Sequence changes in a minibinder designed against the phosphatase SixA

Target, phosphohistidine phosphatase SixA from Corallincola: MLTVIYERSACPMYGASLCYSLHKHISQYGCIPMQVFIMRHGQAEELAGRDKDRALTPDGRLESSLMARWLVEQGGHFQYALVSPYLRAQQTFSQVNAVLGIQRSDVEVLEELTPHGTPDAVADYLYALADKGIDSLLIVSHMPLVSFLVEQLDCKHATPMFSPSSVARIDFDIESQYGHLLAVQDAVNMA

Starting binder, 63 residues in three helices: MESRERLSPAIRQEIISLLEIVANEPPDSPAAREARARLRRLFREFPGHPEAIEAVFDEFARR

Predicted complex (target, then binder):
């Protein structure tokens, strides 16, 4: 199987699960789920002077570029990106963004996405972005944070394991404060 | 030079063993759920060493 697909299902706090995902027209300006794409940085070299300075391997760069194709296939035009300041995450984003073309003014380096970050802090920031009208977002970060961020956002608390360059897609409903993990794509399944 | 942060061999082996359970068991099995819960606790309990924990995940992924 090339893509792990997660079925959208009812969440415990909402009795009609499709209601939030289909409420595109509760108001003229509301009820579109926020599309959140969570990417683990690509494969990185094992040694550097500082861990934050470990760079992508050639394979890490290649696999990150392959994942950009999958991101385009998801139909996404990404309004915003949040990227860890660590070199391997920045380089991963650079490979992906060569295809996606997110403007520099729409890319934010976020300290909460480093290995020292917490899923709660990132989730709180996603709420703020949704309130500002951001409805499609790319995040580039690290294991294990990306797994626990999915668990935080997903209404079934899925905890996928991310290989390097893997991407999880979540539709996050700001009104219910729940997300639905829709897919996890690994780079090895793109070749 | 190697990473500046390293886990004790016992903690490293525990992480590897938990990852094997997550990888080999059905995701919603009691064993997989317990393994993920323990991994979260290990991550939470060692906030000063998250890079070392990530390194163990990277090591596991290469297997």
């Amino acid at each position: 199987m090339l893509t792990v697909i997660y079925e959208r299902s009812a969440c415990p706090m909402y009795g009609a699960s499709l209601c939030y995902s289909l409420h595109k027209h509760i108001s003229q300006y509301g009820c579109i789920p926020m599309q959140v794409f969570i990417m683990r940085h690509g494969q990185a070299e094992e040694l550097a002077g500082r861990d934050k300075d470990r760079a992508l391997t050639p394979d890490g760069r290649l696999e990150s570029s392959l994942m950009a194709r999958w991101l385009v296939e998801q139909g996404g035009h990404f309004q915003y990106a949040l990227v860890s300041p660590y070199l391997r995450a920045q380089q991963t984003f650079s490979q992906v963004n060569a295809v996606l073309g997110i403007q520099r003014s729409d890319v934010e380096v976020l300290e909460e996405l480093t290995p020292h970050g917490t899923p709660d802090a990132v989730a709180d920031y996603l709420y703020a972005l949704a309130d500002k009208g951001i409805d499609s977002l790319l995040i580039v970060s690290h294991m294990p944070l990306v797994s626990f961020l999915v668990e935080q956002l997903d209404c079934k608390h899925a905890t996928p394991m991310f290989s390097p360059s893997s991407v999880a897609r979540i539709d996050f409903d700001i009104e219910s404060q729940y997300g639905h993990l829709l897919a996890v794509q690994d780079a090895v399944n793109m070749a | 030079m190697e990473s500046r942060e390293r886990l004790s061999p016992a903690i490293r082996q525990e992480i590897i063993s938990l990852l094997e359970i997550v990888a080999n068991e059905p995701p919603d099995s009691p064993a997989a759920r317990e393994a993920r819960a323990r991994l979260r606790r290990l991550f939470r309990e060692f906030p000063g060493h998250p890079e070392a924990i990530e390194a163990v995940f990277d090591e596991f992924a290469r297997r």

The target site is formed mostly by loops. It includes a nonpolar stretch (M143, P144, F148, M161 and P164), a loop running from P115 to T118, and a polar region containing R40, H41, D51, R54, R88 and H142. All structures and changes in binding described here are computed, and none is measured. Mutated positions always belong to the binder. The starting sequence, which cannot be placed reliably on the target, is the first working design.

The first candidate changes R to L at position 4, A to E at position 10, F to L at position 43 and D to S at position 58. None of the original residues has a known partner. The candidate is predicted to bind worse and is dropped. Its placement is also uncertain, so contacts cannot explain the result.

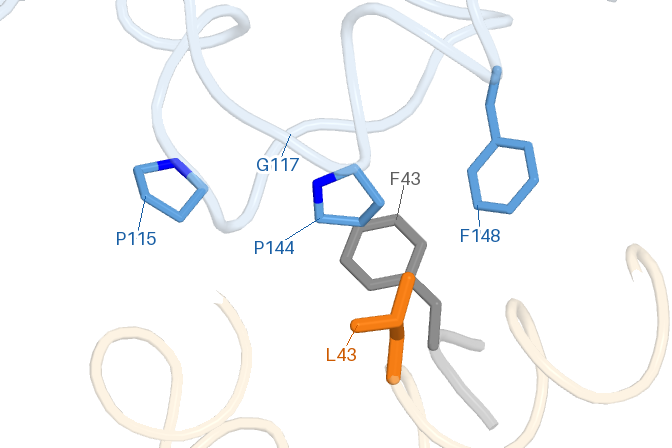
F to L at position 43 near target P144 and F148, with the old side chain in gray, the new one in orange and target residues in blue. Dashes in these pictures mark polar contacts in a single prediction; the discussion ignores those that don't recur across predictions.

The second candidate changes only F to R at position 43, in helix 2, again with no established contacts. Weaker binding is predicted, and the phenylalanine stays. No dependable pose emerges to show why the charged side chain does worse than the ring.

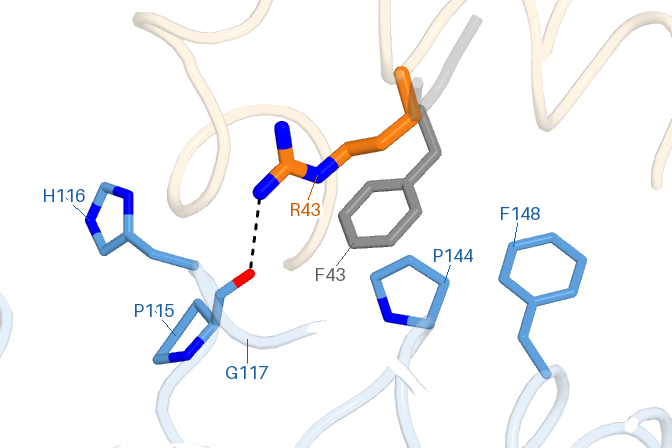
F to R at position 43, with target P115, H116, G117, P144 and F148.

Next comes L to V at position 19, in helix 1, where the leucine's partners are unknown. Predicted binding is about the same, and L19 is retained. The valine only grazes target M161, perhaps too lightly to matter.

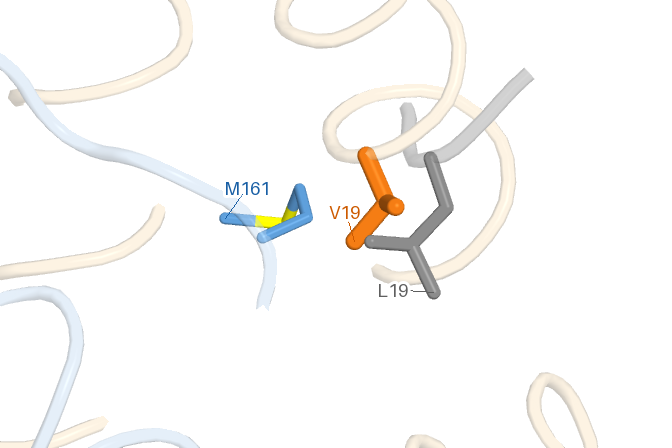
L to V at position 19, with target M161.

The fourth candidate changes A to D at position 61, a helix 3 residue with no defined contacts so far. It is predicted to bind more tightly and becomes the working design. D61 forms a salt bridge with target R40 and rests against target P164. A carboxylate offers the arginine a charge partner that alanine cannot, which probably helps fix the binder's orientation.

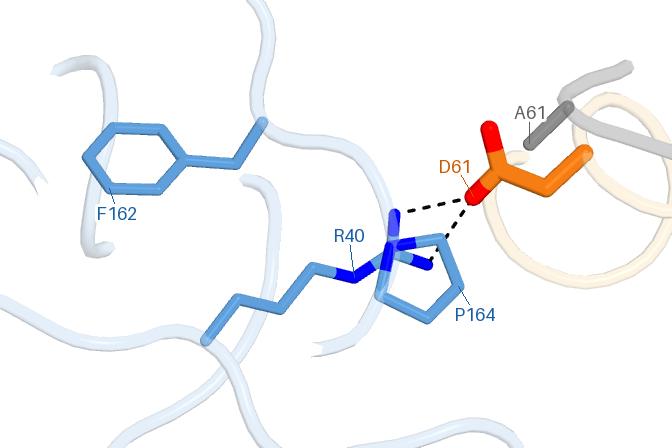
A to D at position 61, with target R40, F162 and P164.

The fifth candidate pairs L to I at position 39 with E to V at position 51. L39 brushes target F148. E51 hydrogen-bonds to target Y86 and packs against Y86, P115 and the like-charged D51. The pair is predicted to bind more weakly and is discarded. The binder no longer settles into a clear pose. Valine cannot make the bond to Y86, but isoleucine, a poorer helix former than leucine, may share the blame.

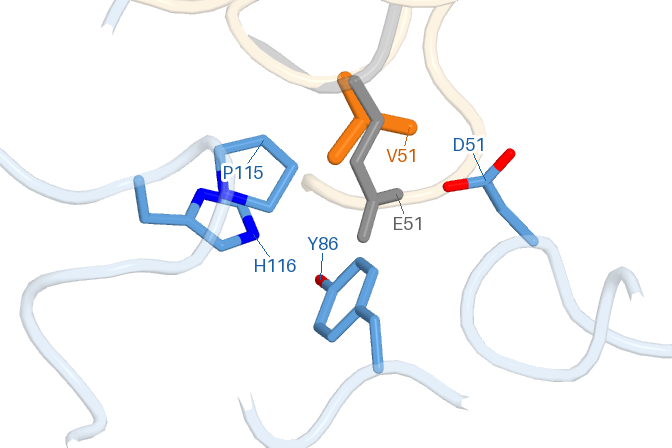
E to V at position 51, with target D51, Y86, P115 and H116.

The sixth candidate makes R to W at position 36 and P to A at position 50. R36, in helix 2, contacts and hydrogen-bonds to target T159, while P50 lies against target P115 and H116. Binding is predicted to be far tighter, and both mutations are carried forward. W36 packs against target S147, F148, T159 and M161 and hydrogen-bonds to the T159 backbone. A50 keeps the proline's partners, and binder L19 and F60 replace V22 and F57 against target M161. The broad indole ring seems well suited to this largely nonpolar patch, although alanine may also help by steadying helix 3.

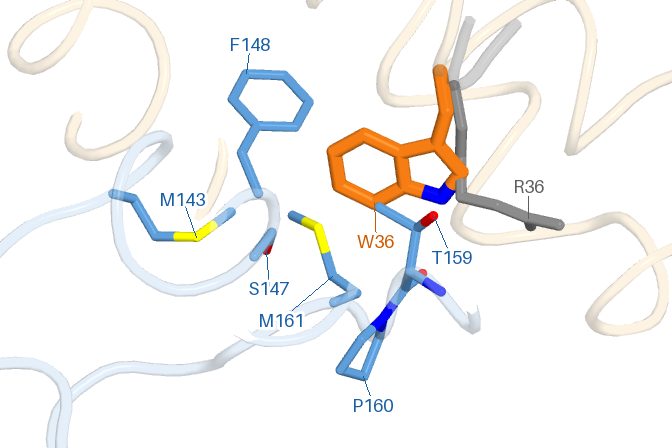
R to W at position 36, with target S147, F148, T159 and M161.

The seventh candidate changes L to V at position 19, R to Q at position 33, W to S at position 36 and A to S at position 50. On the target, L19 touches M161, R33 skims K156 and H157, W36 covers the patch around F148, and A50 meets P115 and H116. This candidate is predicted to bind far worse and is set aside. V19 and Q33 make no lasting contact, and S36 hardly reaches target F148 and T159. S50 hydrogen-bonds to the target's P115 backbone, while binder E51 trades target Y86 for H116. Loss of the tryptophan's packing is a likely cause, though it is not separated from the other changes.

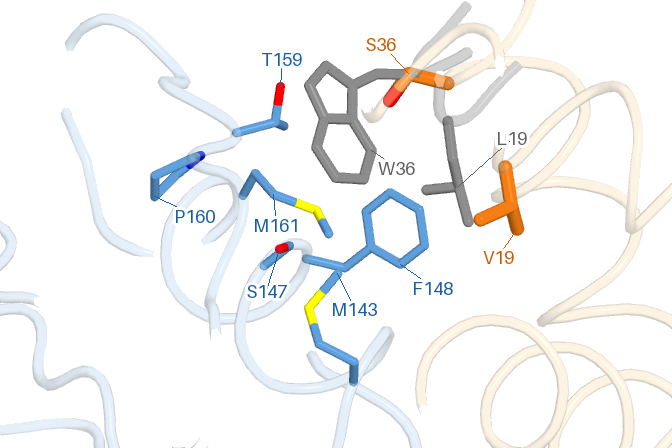
W to S at position 36 and L to V at position 19, with target F148, T159 and M161.

The eighth candidate introduces A to V at position 23, F to Y at position 43, P to R at position 47 and G to P at position 48. F43 packs against target P144 and F148, P47 grazes target H116, and the other two have no stable partner. The candidate is predicted to bind better, so all four enter the working design. Y43 keeps the ring's packing and adds hydrogen bonds to the target backbone at P115 and G117. R47, in the loop before helix 3, lies along target H116 and T118 and also bonds to the G117 backbone. V23 and P48 make only glancing contacts. Supplying polar partners to the exposed target loop may account for the gain, but no one mutation can be credited.

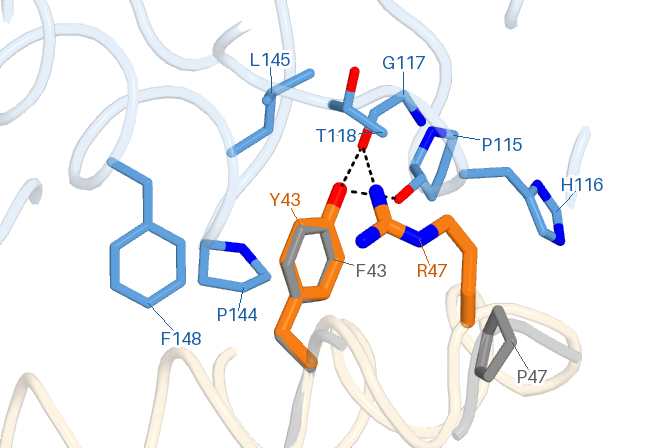
F to Y at position 43 and P to R at position 47, with target P115 to T118, P144 and F148.

The ninth candidate is a single reversion, W to R at position 36, where the ring spans target S147, F148, T159 and M161. It is predicted to bind more weakly, and W36 stays. The arginine touches only T159 and lacks the backbone hydrogen bond. This isolated change supports a contribution from the tryptophan itself, presumably because a flexible, charged chain covers the patch poorly.

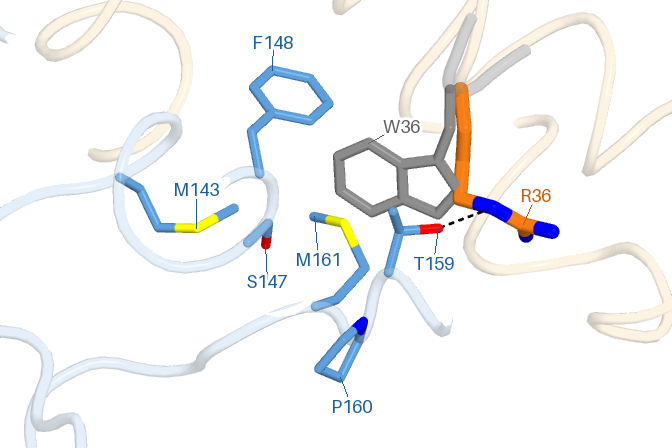
W to R at position 36, with target S147, F148, T159 and M161.

The tenth candidate makes Y to S at position 43 and P to R at position 48. Y43 bonds to the target's P115 and G117 backbone and packs on P144 and F148, whereas P48 just reaches target H116. Predicted binding is essentially unchanged, and neither mutation is adopted. S43 retains only faint contact with P144 and F148, R48 remains peripheral, and binder R47 loses its bond to target G117. The contacts do not explain this tolerance, which suggests that those hydrogen bonds matter less than they appear to.

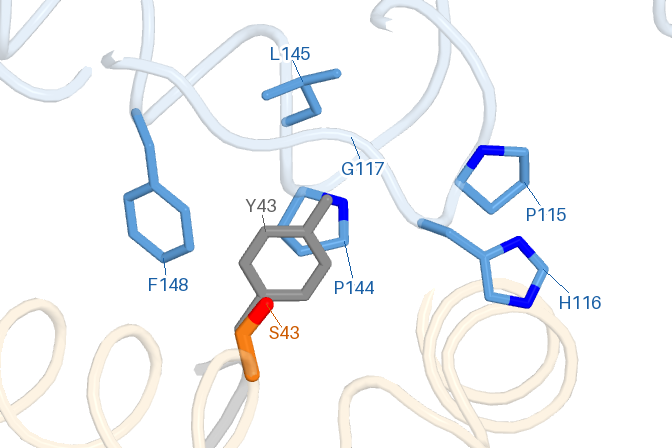
Y to S at position 43, with target P115, G117, P144 and F148.

The eleventh candidate changes E to H at position 54, in helix 3. The glutamate hydrogen-bonds to target H41 and H142 and forms a salt bridge with target R88, while lying near the like-charged target D51. Much weaker binding is predicted, and E54 is kept. The histidine packs against target P115, H142, M143 and P144 and bonds to the M143 backbone, but the original polar interactions vanish, and binder R47, E51 and I53 each lose a contact. This pocket appears to need a negative charge, for which extra packing is no substitute.

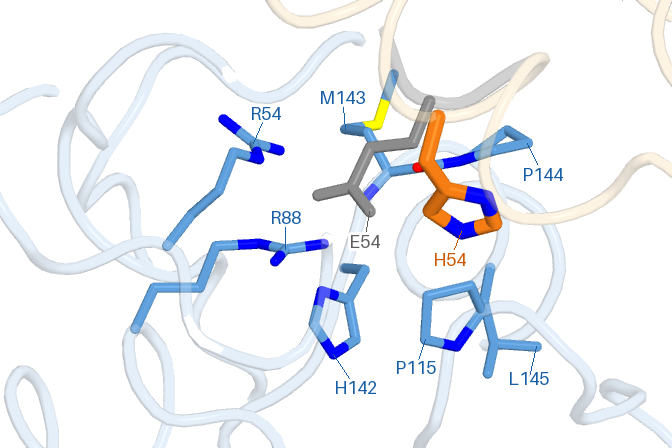
E to H at position 54, with target R88, P115, H142, M143 and P144.

The twelfth candidate changes R to N at position 40. This binder arginine packs against target F148 and forms a salt bridge with target E151. The prediction shows little difference in binding, and the working design stands. N40 still touches F148 but has no salt bridge, so that charge pair probably contributes little.

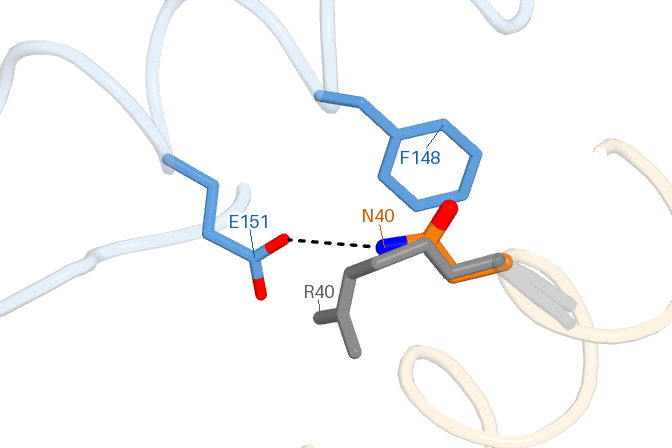
R to N at binder position 40, with target F148 and E151.

The thirteenth candidate combines E to I at position 5, D to S at position 28, R to Q at position 40 and E to K at position 51. E5 has no regular partner, D28 skims target A158 and T159, and binder R40 meets target F148 and E151. E51 bonds to target Y86 and packs on D51, P115 and H116. The combination is predicted to bind worse and is not kept. I5 and S28 make no steady contact, and Q40 retains only F148. K51 loses the Y86 hydrogen bond and the P115 contact. Since asparagine is tolerated at position 40, the lysine is a plausible culprit, even though its charge would seem to suit target D51.

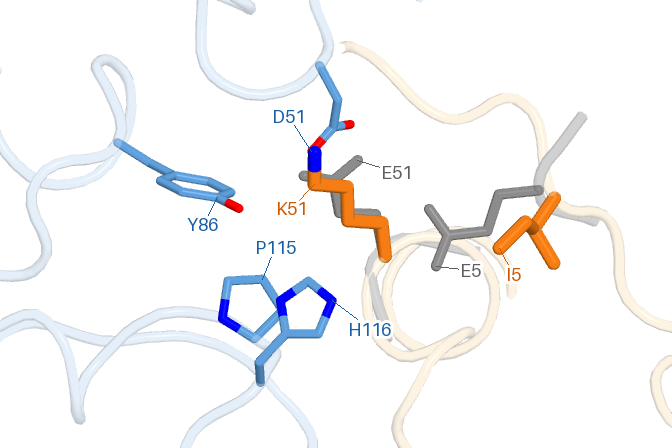
E to K at position 51 and E to I at position 5, with target D51, Y86, P115 and H116.

The fourteenth candidate has R to Q at position 47, E to R at position 51, D to L at position 58 and R to K at position 62. R47 lies along target H116 to T118, and E51 sits against target D51, Y86, P115 and H116. D58 forms salt bridges with target R40 and R54, and R62 forms one with target E46. Binding is predicted to weaken, leaving the working design as it is. Q47 makes only a backbone hydrogen bond to H116. R51 still bonds to Y86 but leaves P115 and H116, and K62 preserves the bridge to E46. L58 merely packs against target R54, so the lost charge pairing there may be part of the cost.

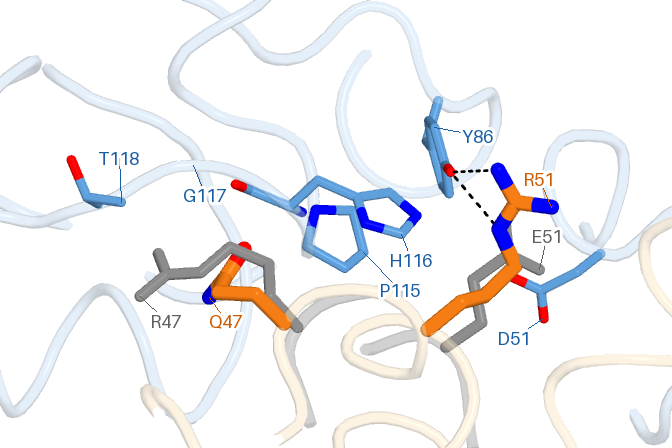
E to R at position 51 and R to Q at position 47, with target D51, Y86 and P115 to T118.

The fifteenth candidate makes W to E at position 36, R to E at position 40, E to P at position 51 and D to L at position 58. These replace the ring on the target's F148 patch and the partners of target E151, of Y86, and of R40 and R54, respectively. The candidate is predicted to bind far more weakly and is rejected. No reliable pose remains. Several anchors are removed together, and the new acids may be repelled by target E151, but the effects cannot be told apart.

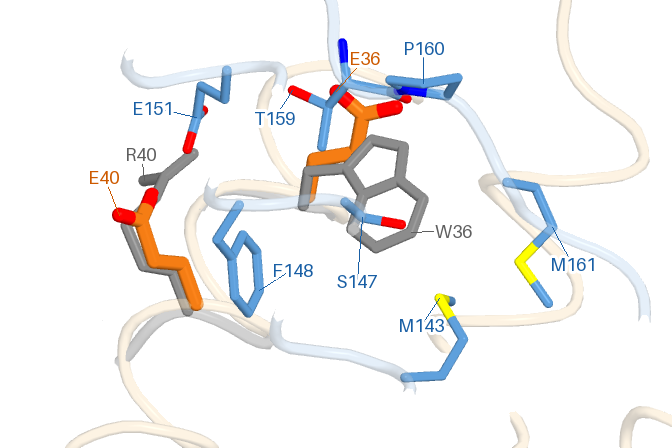
W to E at position 36 and R to E at position 40, overlaid on the earlier pose, with target F148, E151, T159 and M161.

The sixteenth candidate changes W to R at position 36, Y to I at position 43, A to P at position 50 and D to A at position 61. W36 covers the target's F148 patch, Y43 and A50 lie against the target loop at P115, and D61 pairs with target R40. Far worse binding is predicted, and the mutations are dropped. The binder shifts, with R36 now forming a salt bridge to target E151. I43 and P50 keep their packing, but the tyrosine's hydrogen bonds are gone, and A61 only brushes target M161 and F162. Losing both W36 and D61, each favored in a single mutation comparison, probably explains much of the decline.

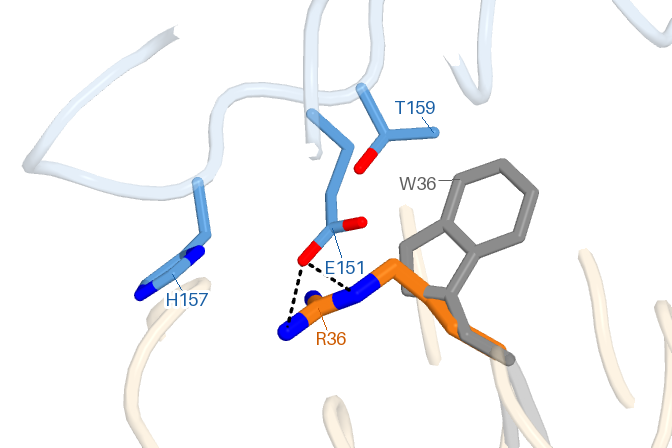
W to R at position 36, with the old binder overlaid on the new pose, near target E151, H157 and T159.

The best design is the eighth candidate, which has a confidently modelled interface and is predicted to bind far more tightly than the start. It carries V23, W36, Y43, R47, P48, A50 and D61.

Final binder: MESRERLSPAIRQEIISLLEIVVNEPPDSPAAREAWARLRRLYREFRPHAEAIEAVFDEFDRR

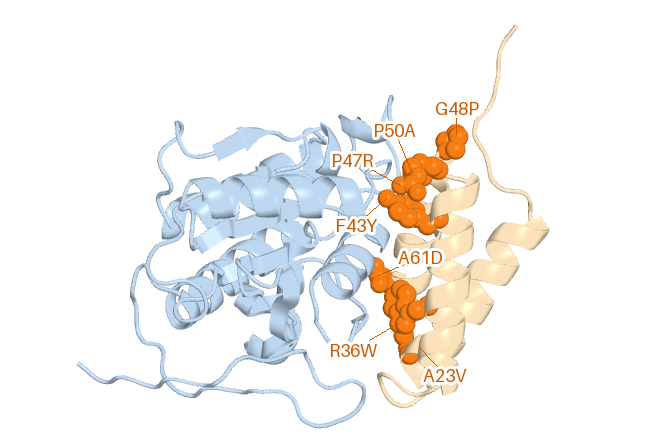
The final complex, with the target in pale blue, the binder in pale orange and side chains that differ from the start as orange spheres.

For this target, the predictions favor an acidic face on helix 3 together with a large aromatic residue on helix 2. The clearest preferences are glutamate at binder position 54 for target H41, R88 and H142, aspartate at position 61 for target R40, and tryptophan at position 36 for the patch around target F148 and M161. Binder E51, against target Y86, and D58, against target R40 and R54, also look worth keeping, although they are only ever replaced alongside other residues.

Binder L19, I53 and F57 add nonpolar packing on target M161, P144 and M143, and the small A50 fits against target P115 and H116. Binder Y43 and R47 line that same loop, but position 43 appears to accept serine, and position 40 does not seem to need its charge. The predictions argue against small or charged residues at position 36, against removing the acids of helix 3, and against making position 51 basic merely because target D51 is nearby.